Fitting a nanobody to a Dyella response regulator

A surface that mixes charged and oily side chains poses an awkward chemical problem. Covering the oily patches is favorable, but any charge buried along with them loses its water and needs a polar partner instead. This site on a response regulator from Dyella is such a surface, spread across helices, strands and loops.

The target sequence is: MKTVLLVDDNRDVLEVTAFMLEDAGYEVVAAHSSEQALQVASVRPDIGVVVTDLNLKQGMSGIEMGKAMHDEGLKCPMIVMSGDCEPPWEELQSWMRYLPKPFDRKTLLAAITEHA

The starting nanobody is: DVQLVESGGGLVQPGGSLRLSCAASGFTFSDYEMGWFRQAPGKEREFIGAITPVLELTVYAVSEKGRFTISRDNSKNTLYLQMNSLRPEDTAVYYCAASEIVGMARLFEDVVDYWGQGTLVTVSS

Co-folded model of the target and the binder:
């Protein structure tokens, strides 16, 4: 069973998405900032996948945050979500996958299963 | 400066009901996920349930679903636990908990920022 670290500064989206993943059988920790997410990552080495919004209004972007987590030893796959039309392909790392918004439950769960 | 103060505990007969309250101060209540835990004598503290700050979505431990109801009133900075059909095995100290990070079930305990001191519930004939 994988623990998901979910990161999105939009709190109601965060809550809905966290419940969606929990209902699917994942253990979920959901942070609303890059700072909180980095704090969780530092004490939870059992995180098996990170699901993050690209645009986190304060602090690091989701990509910058993922690189920092990886540099500190959290070597798990990452899904980067965005409503932007163009993925920042040159910034994405090999362990990162892009998920365009909007998406439904099935699409999110498939991305986690395939990438993990 | 932060306080979580539980109240409403006491002695109740099996089959009875109690409503616990948790009064919060010292932080922005509407930003925090709130939860209830309990600890029976000689046992580990166990998760009862939690309620999210914005959408007030609830998560319950599987064993407690249907008998207990969690609610919150952000205008009064208060968390509630309504317990119905109480049994002797519900005897425990009940704790209020708060976290700015949303954690599901067992993972909520891992991210708790603040704990209350607890209120004793005794269910005995």
């Amino acid at each position: 069973m994988k623990t998901v670290l979910l990161v999105d500064d939009n709190r109601d989206v965060l809550e809905v998405t966290a419940f969606m993943l929990e209902d699917a059988g994942y253990e979920v920790v959901a942070a609303h900032s890059s700072e909180q997410a980095l704090q969780v990552a530092s004490v939870r080495p059992d995180i098996g996948v990170v699901v993050t919004d690209l645009n986190l209004k304060q602090g690091m972007s989701g990509i910058e945050m993922g690189k920092a987590m990886h540099d500190e030893g959290l070597k798990c796959p990452m899904i980067v979500m965005s409503g932007d039309c163009e993925p920042p392909w040159e910034e994405l790392q090999s362990w990162m996958r892009y998920l365009p918004k909007p998406f439904d439950r099935k699409t999110l769960l498939a991305a986690i299963t395939e990438h993990a | 400066d932060v306080q979580l103060v539980e109240s409403g505990g006491g002695l109740v007969q099996p089959g009875g009901s109690l409503r616990l309250s948790c009064a919060a101060s010292g932080f922005t209540f509407s930003d925090y996920e709130m939860g209830w835990f309990r600890q029976a004598p000689g046992k580990e503290r166990e998760f009862i349930g939690a309620i999210t700050p914005v959408l007030e979505l609830t998560v319950y431990a599987v064993s407690e679903k249907g008998r207990f109801t969690i609610s919150r009133d952000n205008s009064k900075n208060t968390l509630y636990l309504q317990m119905n059909s109480l049994r002797p095995e519900d005897t425990a100290v009940y704790y209020c908990a708060a976290s700015e990070i949303v954690g599901m079930a067992r993972l909520f305990e891992d991210v708790v920022d603040y704990w209350g001191q607890g209120t004793l519930v005794t269910v005995s004939s």

All structures and binding outcomes here come from computation, and none is measured. Residues are numbered sequentially along each chain, without an antibody numbering scheme.

The nanobody's CDR2 loop lies against the target helix carrying Glu15 and Phe19, while CDR3 reaches across that helix to the strand carrying Ala30. Each step makes one swap in the best design so far.

The first step changes alanine 105 to glycine in CDR3, where the alanine has no lasting contact with the target. Relative to the start, the swap is predicted to make a better binder, and it is kept. Gly105 has no steady contact at this stage either, though the binder's Val59 now meets target Glu22. Glycine may let the loop settle more comfortably.

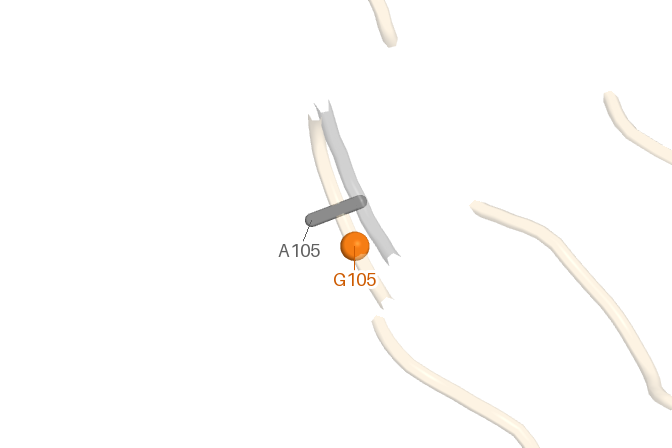
Alanine 105 to glycine, with the old side chain gray and the new residue orange; target residues, blue in close-ups, are too distant to appear here. Dashes in these pictures mark polar contacts in a single prediction; the text goes by what most predictions agree on, which may be fewer bonds.

Next comes aspartate 110 to glutamate, at a CDR3 position that forms a salt bridge with target Arg44. The prediction is a less potent binder. The bridge survives, but the binder's Val59 and Val102 lose their packing against target Glu22 and Ala30, respectively. Accommodating the longer side chain may nudge the interface out of place.

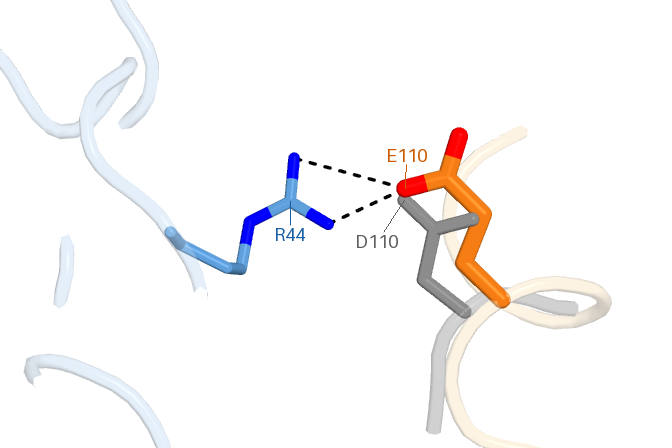
Aspartate 110 to glutamate, beside target Arg44.

Valine 102 to leucine alters a CDR3 residue that rests on target Ala30 and shares a backbone hydrogen bond with it. This yields a much tighter predicted binder and is carried forward. Leu102 keeps both interactions and also reaches target Leu14 and Glu15, probably filling space between strand and helix.

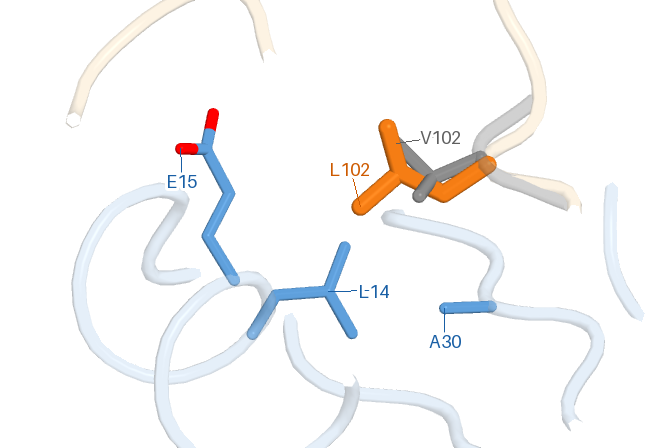
Valine 102 to leucine, among target Leu14, Glu15 and Ala30.

In CDR2, proline 53 to lysine replaces a ring that leans on target Glu15. The lysine form is expected to grip far less tightly. Its positive charge sits near target Arg11, the binder's Glu33 comes close to target Glu15, and its Leu102 loses target Leu14. Both charge repulsion and the loss of proline's stiffness could contribute.

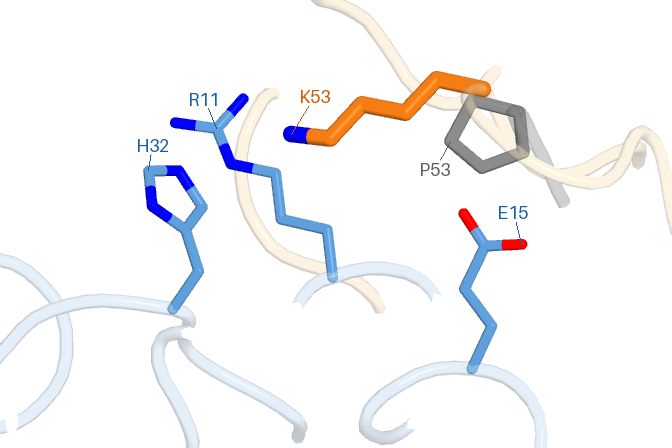
Proline 53 to lysine, with target Arg11, Glu15 and His32.

Aspartate 31 to glutamine changes the CDR1 residue that now forms a salt bridge with target Arg11. The modelled variant engages less strongly than the best design so far. Gln31 still touches the arginine, but the salt bridge passes to the binder's Glu100, and CDR2 loses some packing on target Asp12 and Glu15. The original charge pair may help seat that neighboring loop.

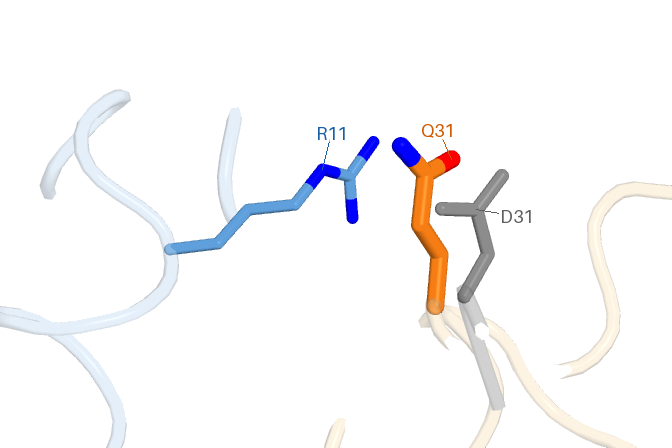
Aspartate 31 to glutamine, next to target Arg11.

Leucine 55 to threonine concerns a CDR2 residue that covers target Asp12 and Glu15 and hydrogen bonds to Glu15 through its backbone. Predicted affinity sinks far below that of the best design so far. Thr55 adds a hydrogen bond to Glu15 but gives up Asp12, and the binder's Thr52, Leu57 and Val59 all lose packing. The extra bond seems a poor trade for leucine's broad nonpolar surface.

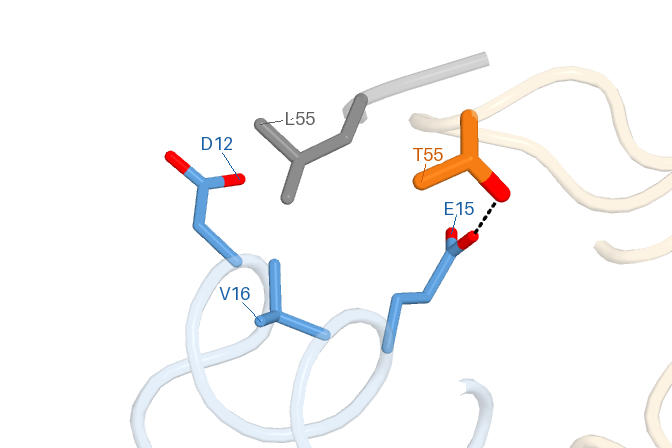
Leucine 55 to threonine, with target Asp12, Glu15 and Val16.

Next door, valine 54 to isoleucine enlarges a residue that touches target Glu15 and also offers it a backbone hydrogen bond. The swap makes a roughly equivalent binder in the prediction, so valine stays. The contacts are unchanged, suggesting that the added carbon finds little to do.

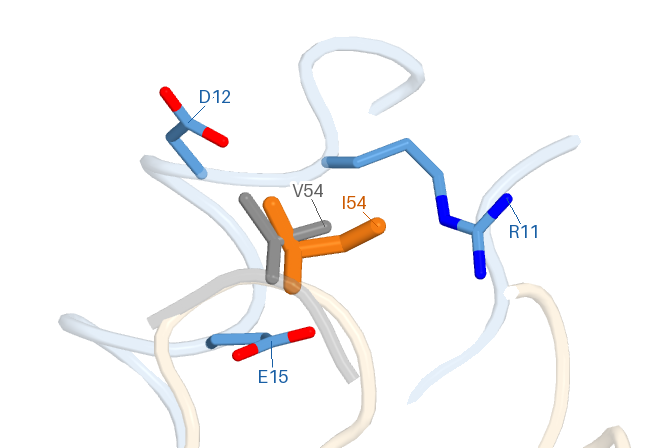
Valine 54 to isoleucine, near target Arg11, Asp12 and Glu15.

Threonine 52 to histidine replaces another CDR2 residue that sits against target Glu15 and hydrogen bonds to it. This is expected to render the binder far less potent. No reliable bound arrangement emerges, so any explanation is tentative, but a ring may be unable to reproduce the bond made by the small threonine.

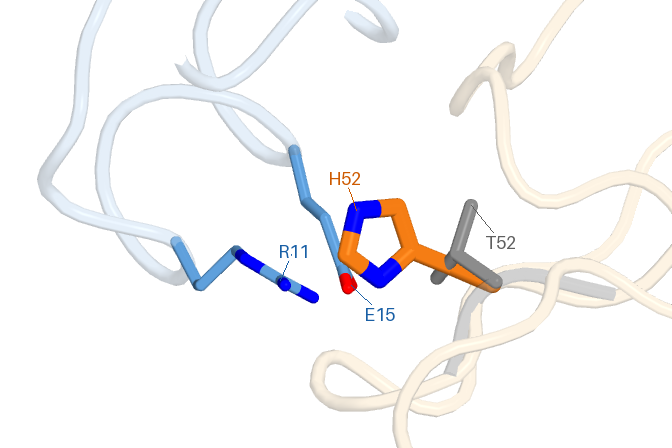
Threonine 52 to histidine, overlaid on the earlier design's pose, with target Arg11 and Glu15.

Back in CDR3, methionine 104 to phenylalanine changes a residue nestled among target Ala18, Phe19, Glu22 and Val28, with a backbone hydrogen bond to Val28. The computed result is a looser binder. Phe104 retains only Ala18 and Glu22, and the backbone bond disappears. A rigid ring probably cannot follow the contour that flexible methionine does.

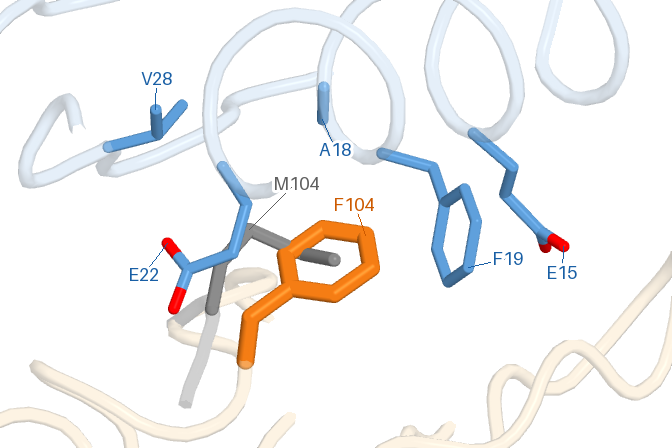
Methionine 104 to phenylalanine, among target Glu15, Ala18, Phe19, Glu22 and Val28.

Aspartate 110 to glycine removes the side chain that pairs with target Arg44. The glycine form is predicted to hold on far less tightly. It cannot be placed on the target with confidence; perhaps it both leaves the arginine without a partner and makes the loop too mobile.

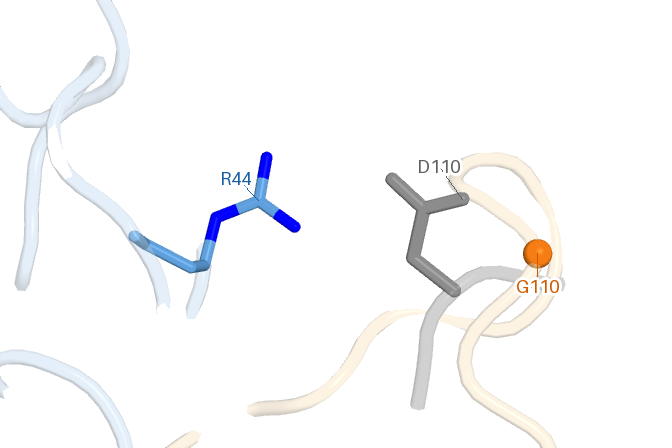
Aspartate 110 to glycine, overlaid on the earlier design's pose, with target Arg44.

Aspartate 110 to threonine puts a neutral side chain in place of that same partner of target Arg44. In the model, this variant engages more strongly than the best design so far, and takes its place. Thr110 meets the arginine with a hydrogen bond. Taken with glutamate and glycine, this suggests that a short polar side chain matters more here than a negative charge.

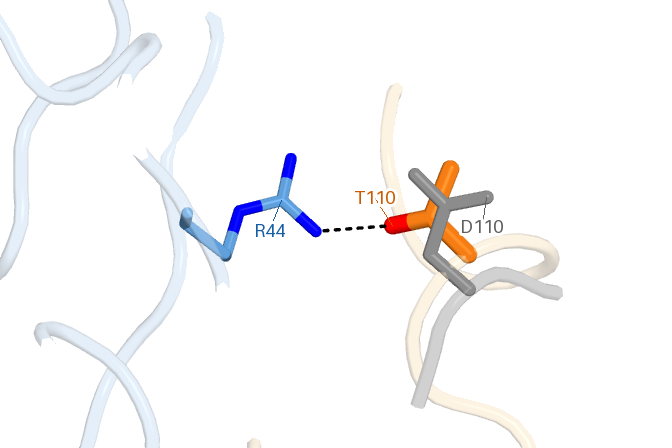
Aspartate 110 to threonine, beside target Arg44.

Isoleucine 101 to histidine changes a CDR3 residue lying on target Ala31, Gln36 and Val40. Computed affinity drops far below that of the best design so far. His101 keeps Gln36 and Val40 but loses Ala31. A flat, polar ring is probably a poor match for this largely nonpolar patch.

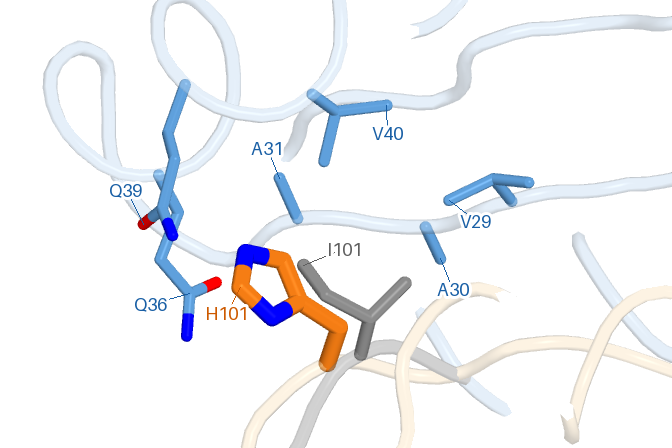
Isoleucine 101 to histidine, with target residues including Ala31, Gln36 and Val40.

Leucine 102 to valine restores the starting residue where leucine touches target Leu14, Glu15 and Ala30. It makes a much poorer predicted binder. Only the backbone bond to Ala30 remains, which supports the idea that leucine's reach toward the helix is what counts.

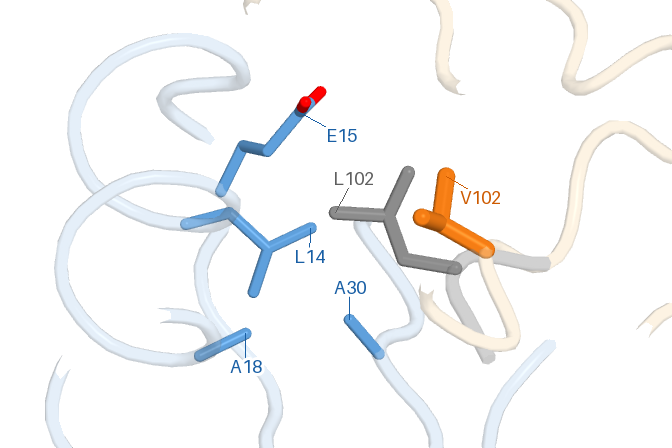
Leucine 102 to valine, with target Leu14, Glu15, Ala18 and Ala30.

Leucine 102 to tryptophan offers those same target residues a larger side chain. The modelled binder becomes far less potent. Trp102 keeps leucine's contacts and adds target Arg11, but the binder's Pro53 and Leu55 lose touch with target Glu15 and Asp12, respectively. The big ring may gain its contact by crowding CDR2.

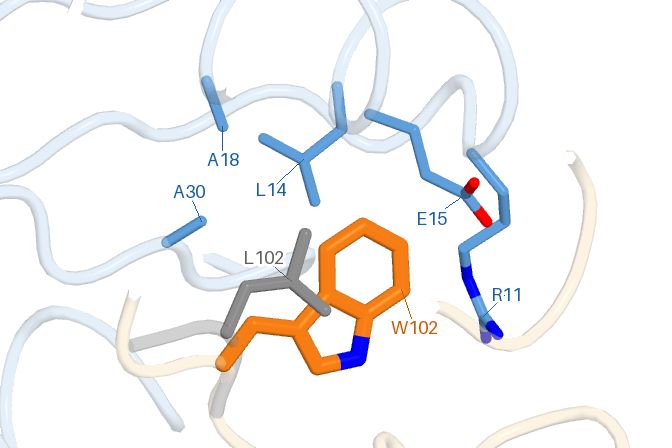
Leucine 102 to tryptophan, with target Arg11, Leu14, Glu15, Ala18 and Ala30.

Leucine 102 to arginine brings a charge to the spot where leucine spans target Leu14, Glu15 and Ala30. This yields a far looser binder in the prediction, with no dependable bound structure. Although Glu15 might seem an inviting partner, burying a long, charged side chain here probably costs too much.

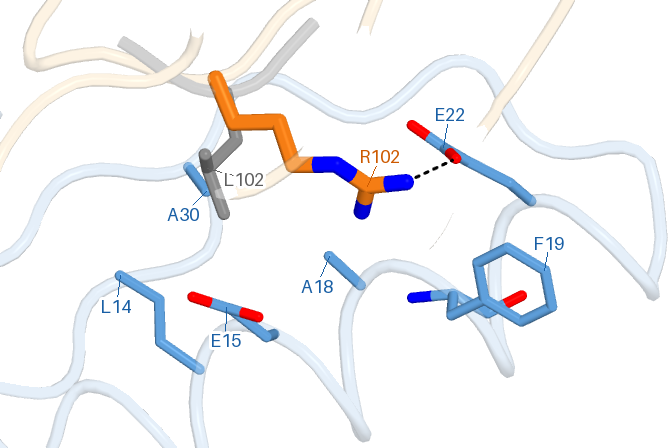
Leucine 102 to arginine, overlaid on the earlier design's pose, with target residues including Leu14, Glu15 and Ala30.

Threonine 52 to tyrosine revisits a CDR2 hydrogen bond partner of target Glu15. The tyrosine form is expected to grip less tightly. Tyr52 spreads over target Glu15, Ala18 and Phe19 but lacks the hydrogen bond, and target Arg11 trades the binder's Asp31 for Glu100. The new packing may partly offset the lost bond, which could explain why tyrosine costs less than histidine.

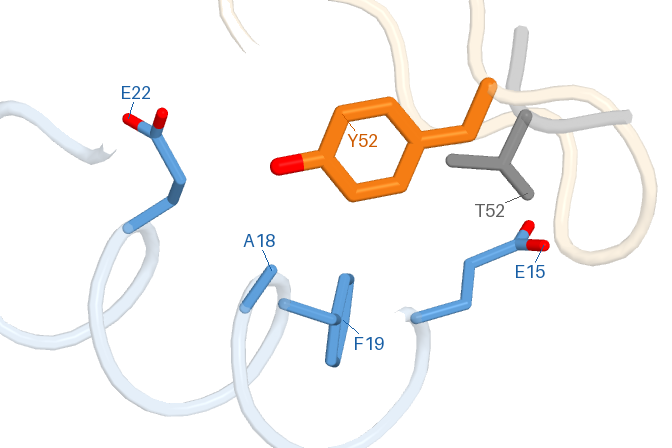
Threonine 52 to tyrosine, with target Glu15, Ala18, Phe19 and Glu22.

Proline 53 to serine exchanges the ring resting on target Glu15 for a small polar residue. The variant is predicted to engage far less strongly than the best design so far. Ser53 only grazes target Arg11 and Glu15, and the binder's Leu102 again loses target Leu14. Since neutral serine suffers as lysine does, proline's shape and rigidity look like the common factor.

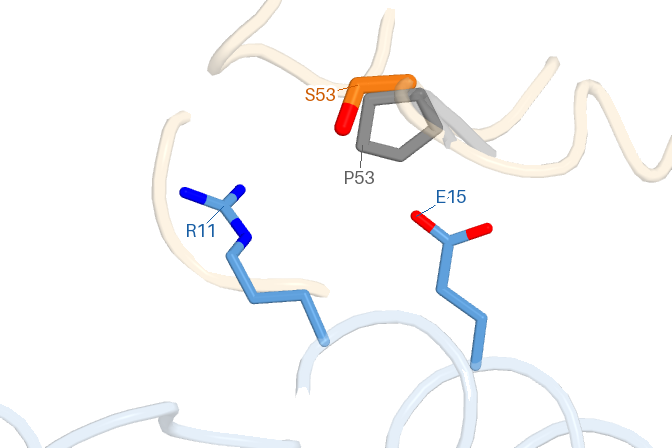
Proline 53 to serine, near target Arg11 and Glu15.

The best design overall combines alanine 105 to glycine, valine 102 to leucine and aspartate 110 to threonine. It is predicted to bind far better than the start, with a confidently modelled interface.

Its sequence is: DVQLVESGGGLVQPGGSLRLSCAASGFTFSDYEMGWFRQAPGKEREFIGAITPVLELTVYAVSEKGRFTISRDNSKNTLYLQMNSLRPEDTAVYYCAASEILGMGRLFETVVDYWGQGTLVTVSS

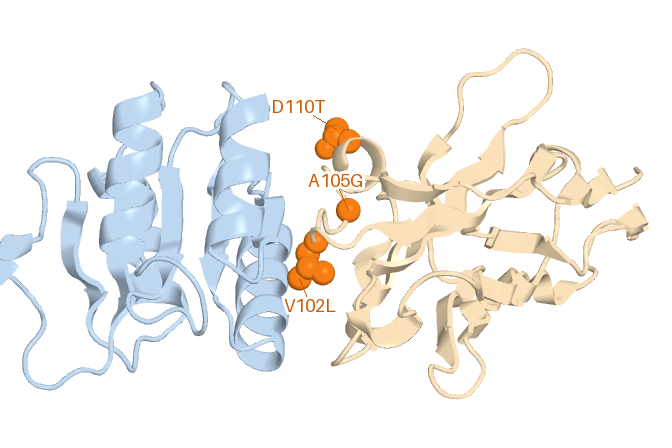
The final complex, with the target pale blue, the binder pale orange and the side chains that differ from the start as orange spheres.

The predictions favor a binder that surrounds target Glu15 with hydrogen bonds and close packing from CDR2. That means a small hydroxyl side chain at 52, proline at 53, valine or isoleucine at 54 and leucine at 55. Beside them, the binder's Asp31 pairs with target Arg11, and its Leu57 and Val59 cover target Phe19.

In CDR3, they favor nonpolar side chains of well-matched size: Ile101 against target Ala31 and Val40, Leu102 between target Leu14 and Ala30, and flexible Met104 between the helix and target Val28. Glycine is preferred to alanine at 105, and in the final model it joins the binder's Arg106 in bonding to target Glu22. At 110, a short polar residue suits target Arg44, with threonine the best of those tried.

The swaps to avoid, by these predictions, are aromatic rings at 52, 101, 102 or 104, a shorter or charged residue at 102, and a longer or absent side chain at 110. Giving up the charge at 31, the proline at 53 or the leucine at 55 is also disfavored. An added contact appears to help on this surface only when the neighboring contacts stay in place.